# Side-chain replacements in a nanobody against an iron-only hydrogenase system regulator

The target is a bacterial iron-only hydrogenase system regulator.

Target sequence: MEKIVIGLRIDVRSETAEAVQKLLSEYGCYIKTRLGMHQHADESCTEKGLVILEMIDNCSEKAVELKEKLDAIEGVVAKDMKF

Starting nanobody, numbered sequentially along the chain: QVQLVESGGGLVQPGGSLRLSCAASGFTGPGVSPYRLGWFRQAPGQGLEAVAAIRVSDGSTYYADSVKGRFTISRDNSKNTLYLQMNSLRAEDTAVYYCAAQLHYTGPYELYTWYWGQGTLVTVSS

Modelled complex:
């Protein structure tokens, strides 16, 4: 049984944010937890446009599909971790 | 604490109908709101499958392809109750059905996460 987490770094542009939101909405039922981080200039661990996605267990095909689609968006870097 | 209690499961013949209900509570508090409500199911030896969902803000719905035209999700806002009307049931619909809520938390971070109830068994068999 494999847990997959996807990390996203998103440039702050309206068309990039819209494309990401559309994909996250489309895959919303497969995303167990979505964490969006607000930017606070005084904290090193918070960055503008950082999103963490915990995927539902045993959905590796959907998780890979989502990660690849997100990474294909100009201005988005998507990385996954498998546990 | 979020509490989701399903009811309405049981044994039904193929072609029959069932209506599942979910009593939901514990959604409210500072920075907590429901974002989506839905139904998931898990058949023996299978992963969890999203069956149907409704977005709270605009009522838009999602259905898995396997249930489109046969199942209908609805809610009663006055009672915080979620329903799944299941018609034209088939053997492959046999599963434990879970009521689910995706909550939105606001704060230093924005968080969306799904919570599931204990489930109710639906068996479709001759």

All structures and binding changes here come from computational predictions, not measurements.

## Y35D, Q102L, T106S and T113I

Together, Y35D, Q102L, T106S and T113I are predicted to destabilize the complex, so the starting nanobody remains the parent, the best design so far. Binder T113 in CDR3 hydrogen-bonds to target T33 and the K32 backbone, which an isoleucine side chain cannot do. Binder Q102 grazes target G28 and I31, while binder Y35 and T106 make no consistent contact. The variant cannot be placed reliably on the target, leaving the cause open.

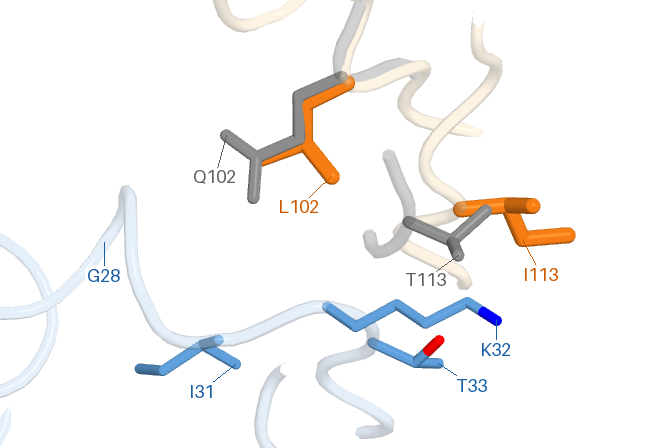
T113I and Q102L overlaid on the parent's pose, with old side chains gray, new ones orange and target G28, I31, K32 and T33 blue. Each close-up shows one of several predicted models, with close polar atoms joined by dashes; the text counts only contacts that most of the models share.

## R36H, R55N, L111Q and Y112E

With R36H, R55N, L111Q and Y112E, predicted affinity is lower. In the parent, L111 rests against target T33 and L35, and Y112 lies against target R34, pairing with its backbone. Binder R55 hydrogen-bonds to target S25, which binder R36 only brushes. Making both CDR3 residues more polar may weaken packing along the target strand, though the new binding mode is uncertain.

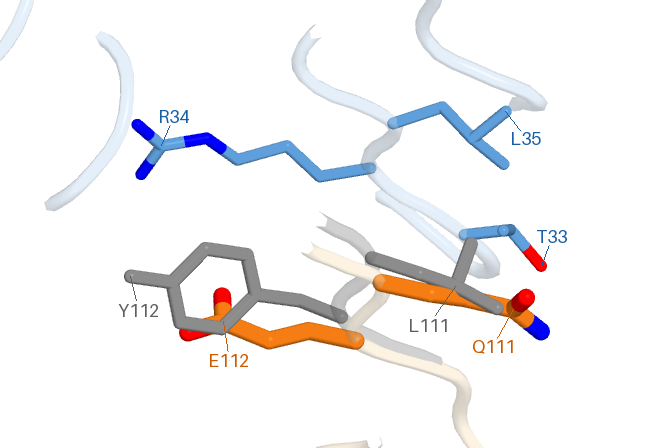
Y112E and L111Q beside target T33, R34 and L35.

## Y109F

Y109F alone is disfavored by the calculation. The parent's CDR3 tyrosine sits against target L35 and M37. Phenylalanine keeps the ring yet yields no dependable arrangement, suggesting that the hydroxyl matters in a way these contacts don't reveal.

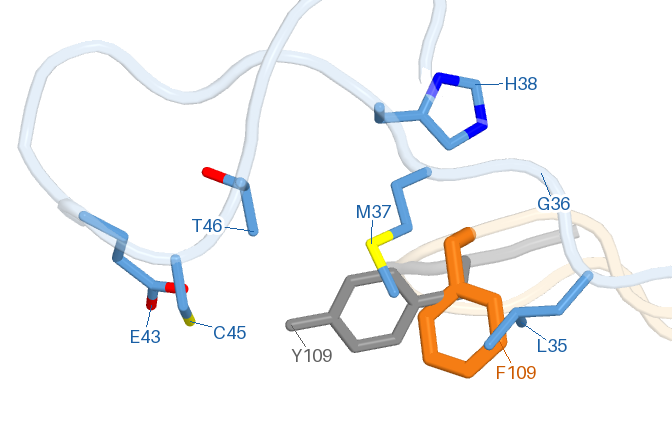
Y109F overlaid on the parent's pose, near target L35, G36, M37 and H38.

## Y35S, E110V, L111F and W114Y

The design carrying Y35S, E110V, L111F and W114Y is expected to reduce affinity. Binder W114 nestles against target C29 and K32, hydrogen-bonds to the G28 and I31 backbones, and pairs its main chain with K32. Tyrosine may not reproduce the indole's fit, but with other replacements present and no trustworthy model, that remains an inference.

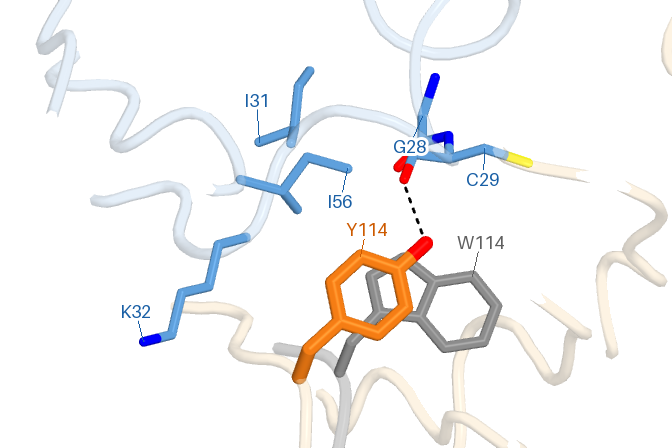
W114Y among target G28, C29, I31, K32 and I56.

## A53Y, G107K, L111W and Y112K

Combining A53Y, G107K, L111W and Y112K lowers predicted affinity. Binder A53 in CDR2 lightly touches target C29, and binder G107 has no regular partner. The added bulk, or the exchange of an aromatic ring for a positive charge beside target R34, could be responsible. The variant's placement is too uncertain to tell.

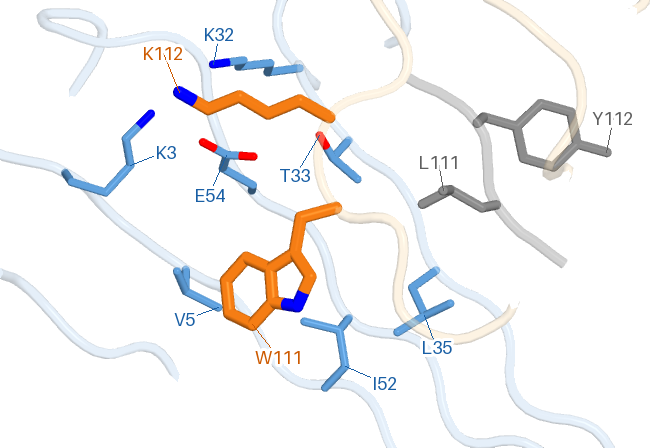
L111W and Y112K overlaid on the parent's pose, near target K32, T33, L35, I52 and E54.

## Q102Y

On its own, Q102Y is predicted to destabilize the complex. This CDR3 glutamine only skims target G28 and I31, and the tyrosine's contacts cannot be assigned with confidence, so they offer no explanation.

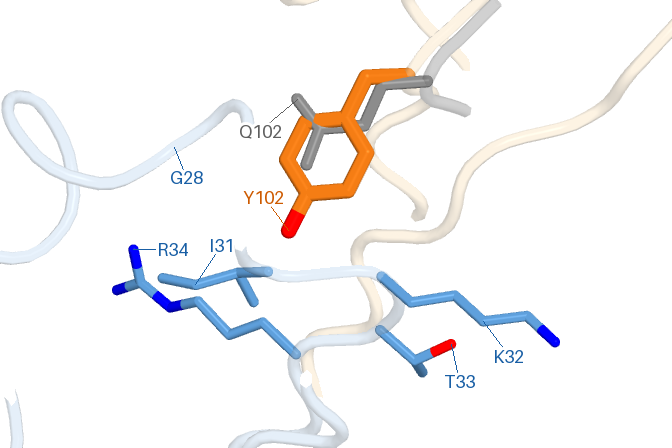
Q102Y with target G28, I31, K32, T33 and R34.

## L111Y

The calculation disfavors L111Y. The parent's leucine meets target T33 and L35, whereas the tyrosine variant has no well-defined binding mode. A compact aliphatic side chain may suit this strand surface better than a larger ring with a polar tip.

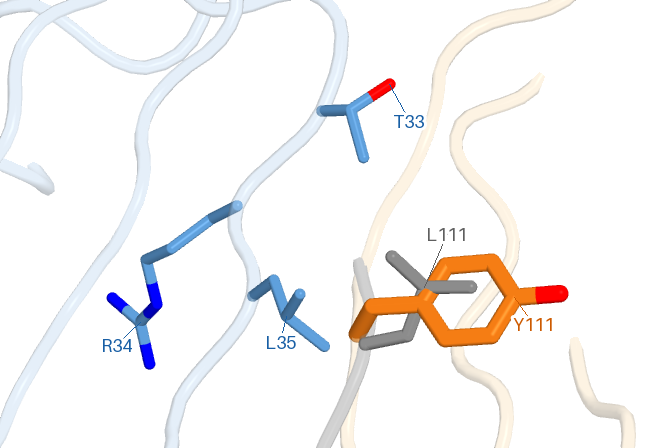
L111Y next to target T33, R34 and L35.

## Y62N

Y62N is expected to reduce affinity. Binder Y62 in CDR2 leans on target C29, in a helical segment. The smaller, more polar asparagine probably covers that cysteine less well, although its position is unresolved.

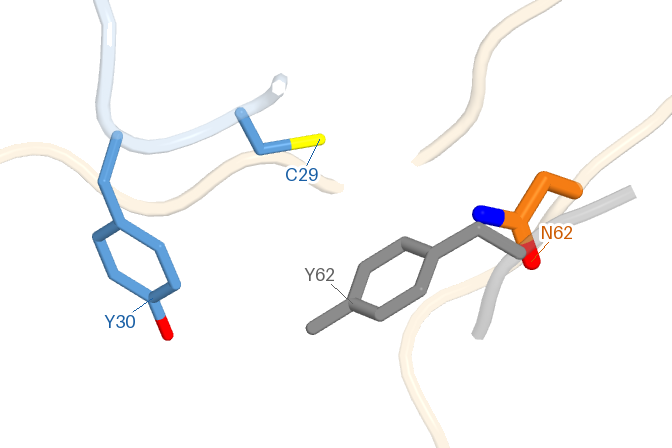
Y62N near target C29 and Y30.

## R36K, Y62I and Y112R

Predicted affinity falls with R36K, Y62I and Y112R. The design removes the rings that meet target C29 and R34, and its new arginine might repel the latter. Without a reliable structure, neither effect can be separated from the CDR1 replacement.

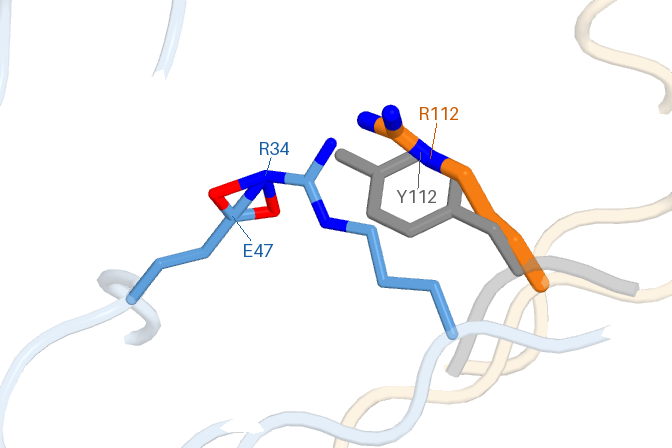
Y112R with target R34 and E47.

## P108I, L111R and Y112F

The set P108I, L111R and Y112F is disfavored by the calculation. Binder P108 just reaches target H38, and losing proline may loosen CDR3. Arginine also brings charge to a position facing the hydrophobic target L35. Both ideas are tentative because the modelled complex is ill-defined.

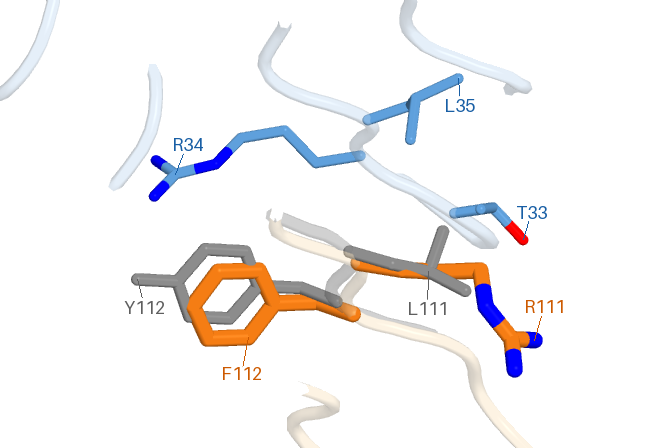
Y112F and L111R alongside target T33, R34 and L35.

## R36H, G107N and E110V

R36H, G107N and E110V are jointly predicted to destabilize the complex. Binder E110 pairs with target G36 through main-chain atoms, which valine also has. Altered charge or loop shape could matter, but no dependable new contacts are available to settle it.

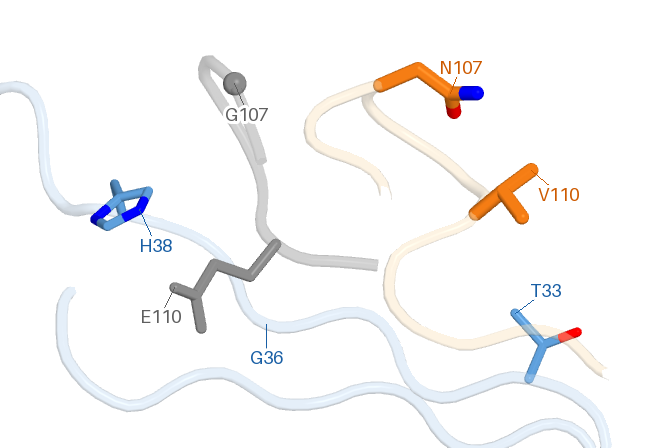
E110V and G107N overlaid on the parent's pose, with target T33, G36 and H38.

## Y35V, G107Y, E110M and L111T

For Y35V, G107Y, E110M and L111T, predicted affinity is below the parent's. Of these binder positions, only 110 and 111 steadily engage the target. Threonine offers target L35 less nonpolar surface than leucine does, one possible cost in a variant whose placement is unclear.

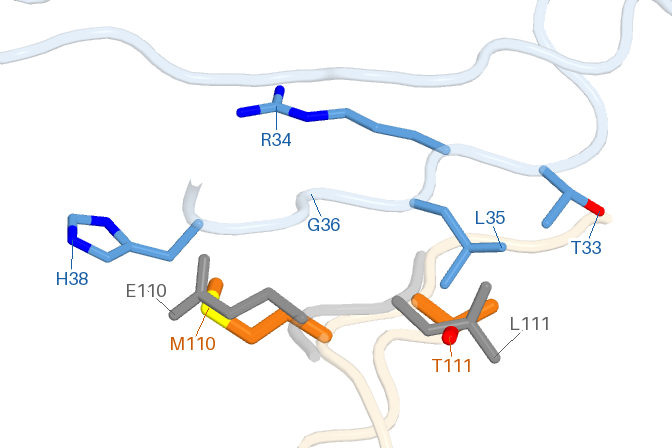
E110M and L111T along target T33 to G36 and H38.

## Q102W

Q102W is expected to reduce affinity. A large indole replaces a glutamine at the fringe of target G28 and I31. No convincing arrangement emerges, so size cannot be established as the cause.

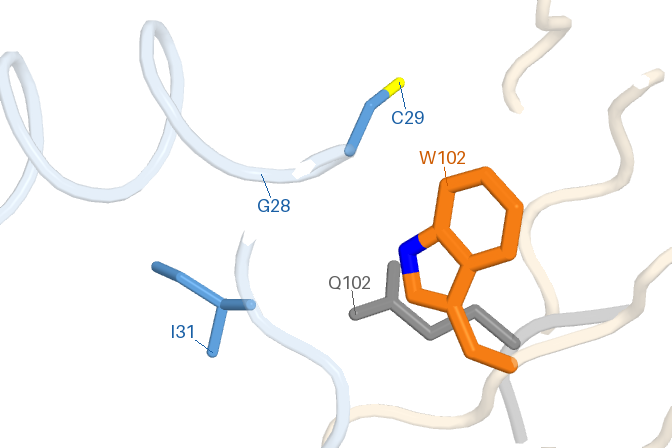
Q102W overlaid on the parent's pose, beside target G28, C29 and I31.

## R55Y, Y62F, Y112H and T113V

The calculation disfavors the combination of R55Y, Y62F, Y112H and T113V. In the parent, these positions contact target S25, C29, R34 and T33, respectively. Hydrogen-bonding groups and packing surfaces change at once, and the uncertain model singles out none of them.

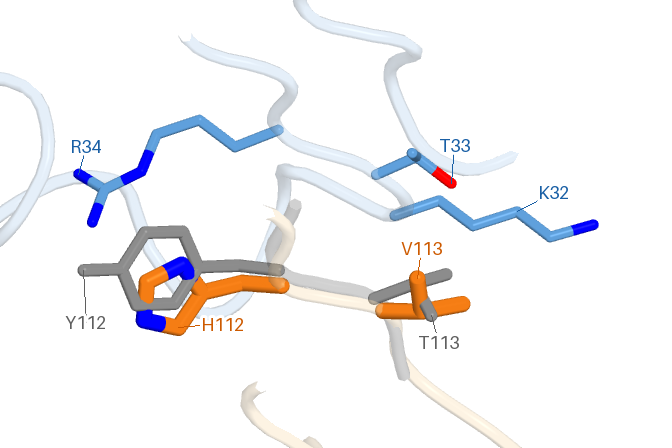
Y112H and T113V with target K32, T33 and R34.

## Y35D, R55F, E110D and T113E

Together, Y35D, R55F, E110D and T113E are predicted to stabilize the complex, and this design becomes the parent. Binder D110 keeps the backbone pairing with target G36, while binder D35 has no lasting contact. Binder F55 gives up the hydrogen bond to target S25 and only grazes it. Binder E113 still rests on target T33 but loses the threonine's hydrogen bonds.

Those bonds therefore appear dispensable in this combination. A more negative binder may complement target K32 and R34, but no salt bridge is seen and no replacement can be credited alone.

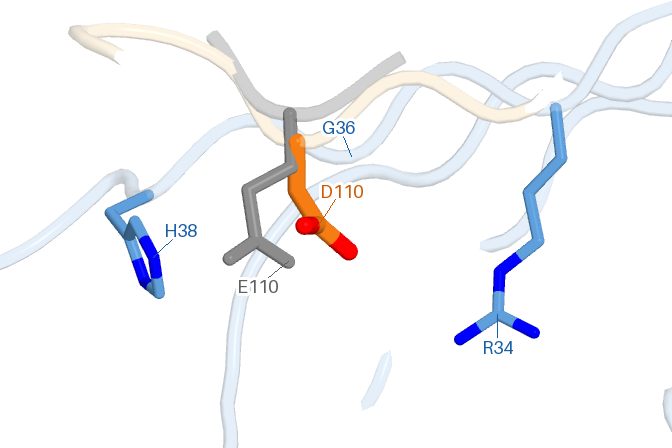
E110D near target R34, G36 and H38.

## Y62G, Y109F, D110S and L111D

With Y62G, Y109F, D110S and L111D, predicted affinity is far lower, so the parent is kept. Glycine removes the ring covering target C29, aspartate replaces the leucine against target L35, and Y109F was already disfavored alone. Lost nonpolar packing plausibly contributes, although the variant cannot be positioned with confidence.

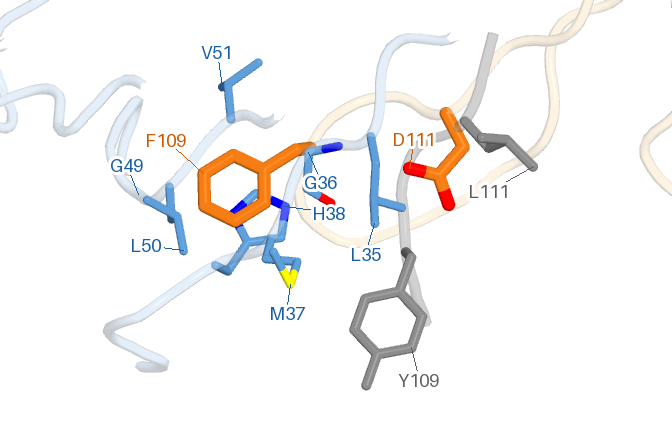
Y109F and L111D overlaid on the parent's pose, near target L35, G36, M37 and H38.

## T28S, Q102Y and Y105F

T28S, Q102Y and Y105F are expected to enhance affinity greatly, and all three are carried forward. Binder Y102 keeps light contact with target G28 and I31 and now also brushes K32 and R34. Binder positions 28 and 105 have no steady partner before or after.

Such faint contacts hardly explain so large a gain. Since Q102Y alone was disfavored in the starting nanobody, either its effect depends on the surrounding sequence or the other replacements help indirectly, perhaps through loop shape.

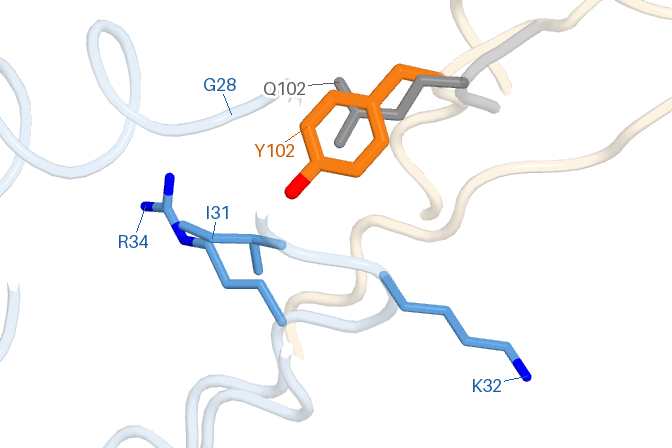
Q102Y with target G28, I31, K32 and R34.

## P108R

P108R is favored by the calculation and is kept. In this parent the proline has no consistent contact, whereas arginine lightly touches target H38. Attraction to E43 in the same stretch of the target might help, though no salt bridge is established.

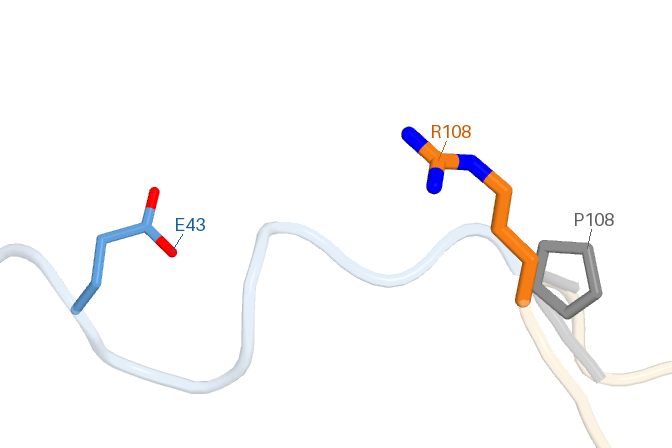
P108R and target E43.

## What this target wants from a binder

The best design carries T28S, Y35D, R55F, Q102Y, Y105F, P108R, E110D and T113E. Its interface is confidently modelled, and its predicted affinity is far higher than the starting nanobody's.

Final sequence: QVQLVESGGGLVQPGGSLRLSCAASGFSGPGVSPDRLGWFRQAPGQGLEAVAAIFVSDGSTYYADSVKGRFTISRDNSKNTLYLQMNSLRAEDTAVYYCAAYLHFTGRYDLYEWYWGQGTLVTVSS

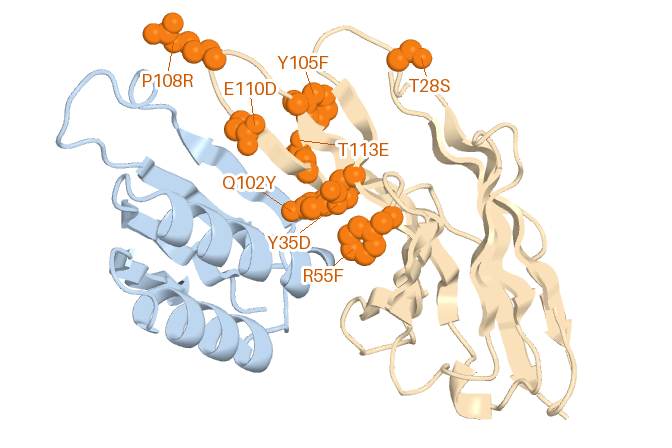
The final complex, with the target pale blue, the binder pale orange and side chains that differ from the start as orange spheres.

The predictions favor a CDR3 running along the target strand, with binder D110, Y112 and W114 pairing backbone to backbone with target G36, R34 and K32. Aromatic side chains supply much of the packing: binder Y109 on target L35 and M37, Y112 on target R34, W114 and W116 on target K32, and Y62 and W114 on target C29. Framework F40 and A50 cover target I56 and C29, and binder R36 hydrogen-bonds to the target S25 backbone.

Single replacements support tyrosine at binder positions 62 and 109, arginine at 108 and leucine at 111, although that leucine is not among the final design's main contacts. Acidic residues at 35, 110 and 113, and tyrosine at 102, are favored only within combinations. The calculations argue against removing the Y109 hydroxyl, shrinking Y62 or replacing L111. Every design that replaces R36, Y112 or W114 is also disfavored, though none tests those positions alone.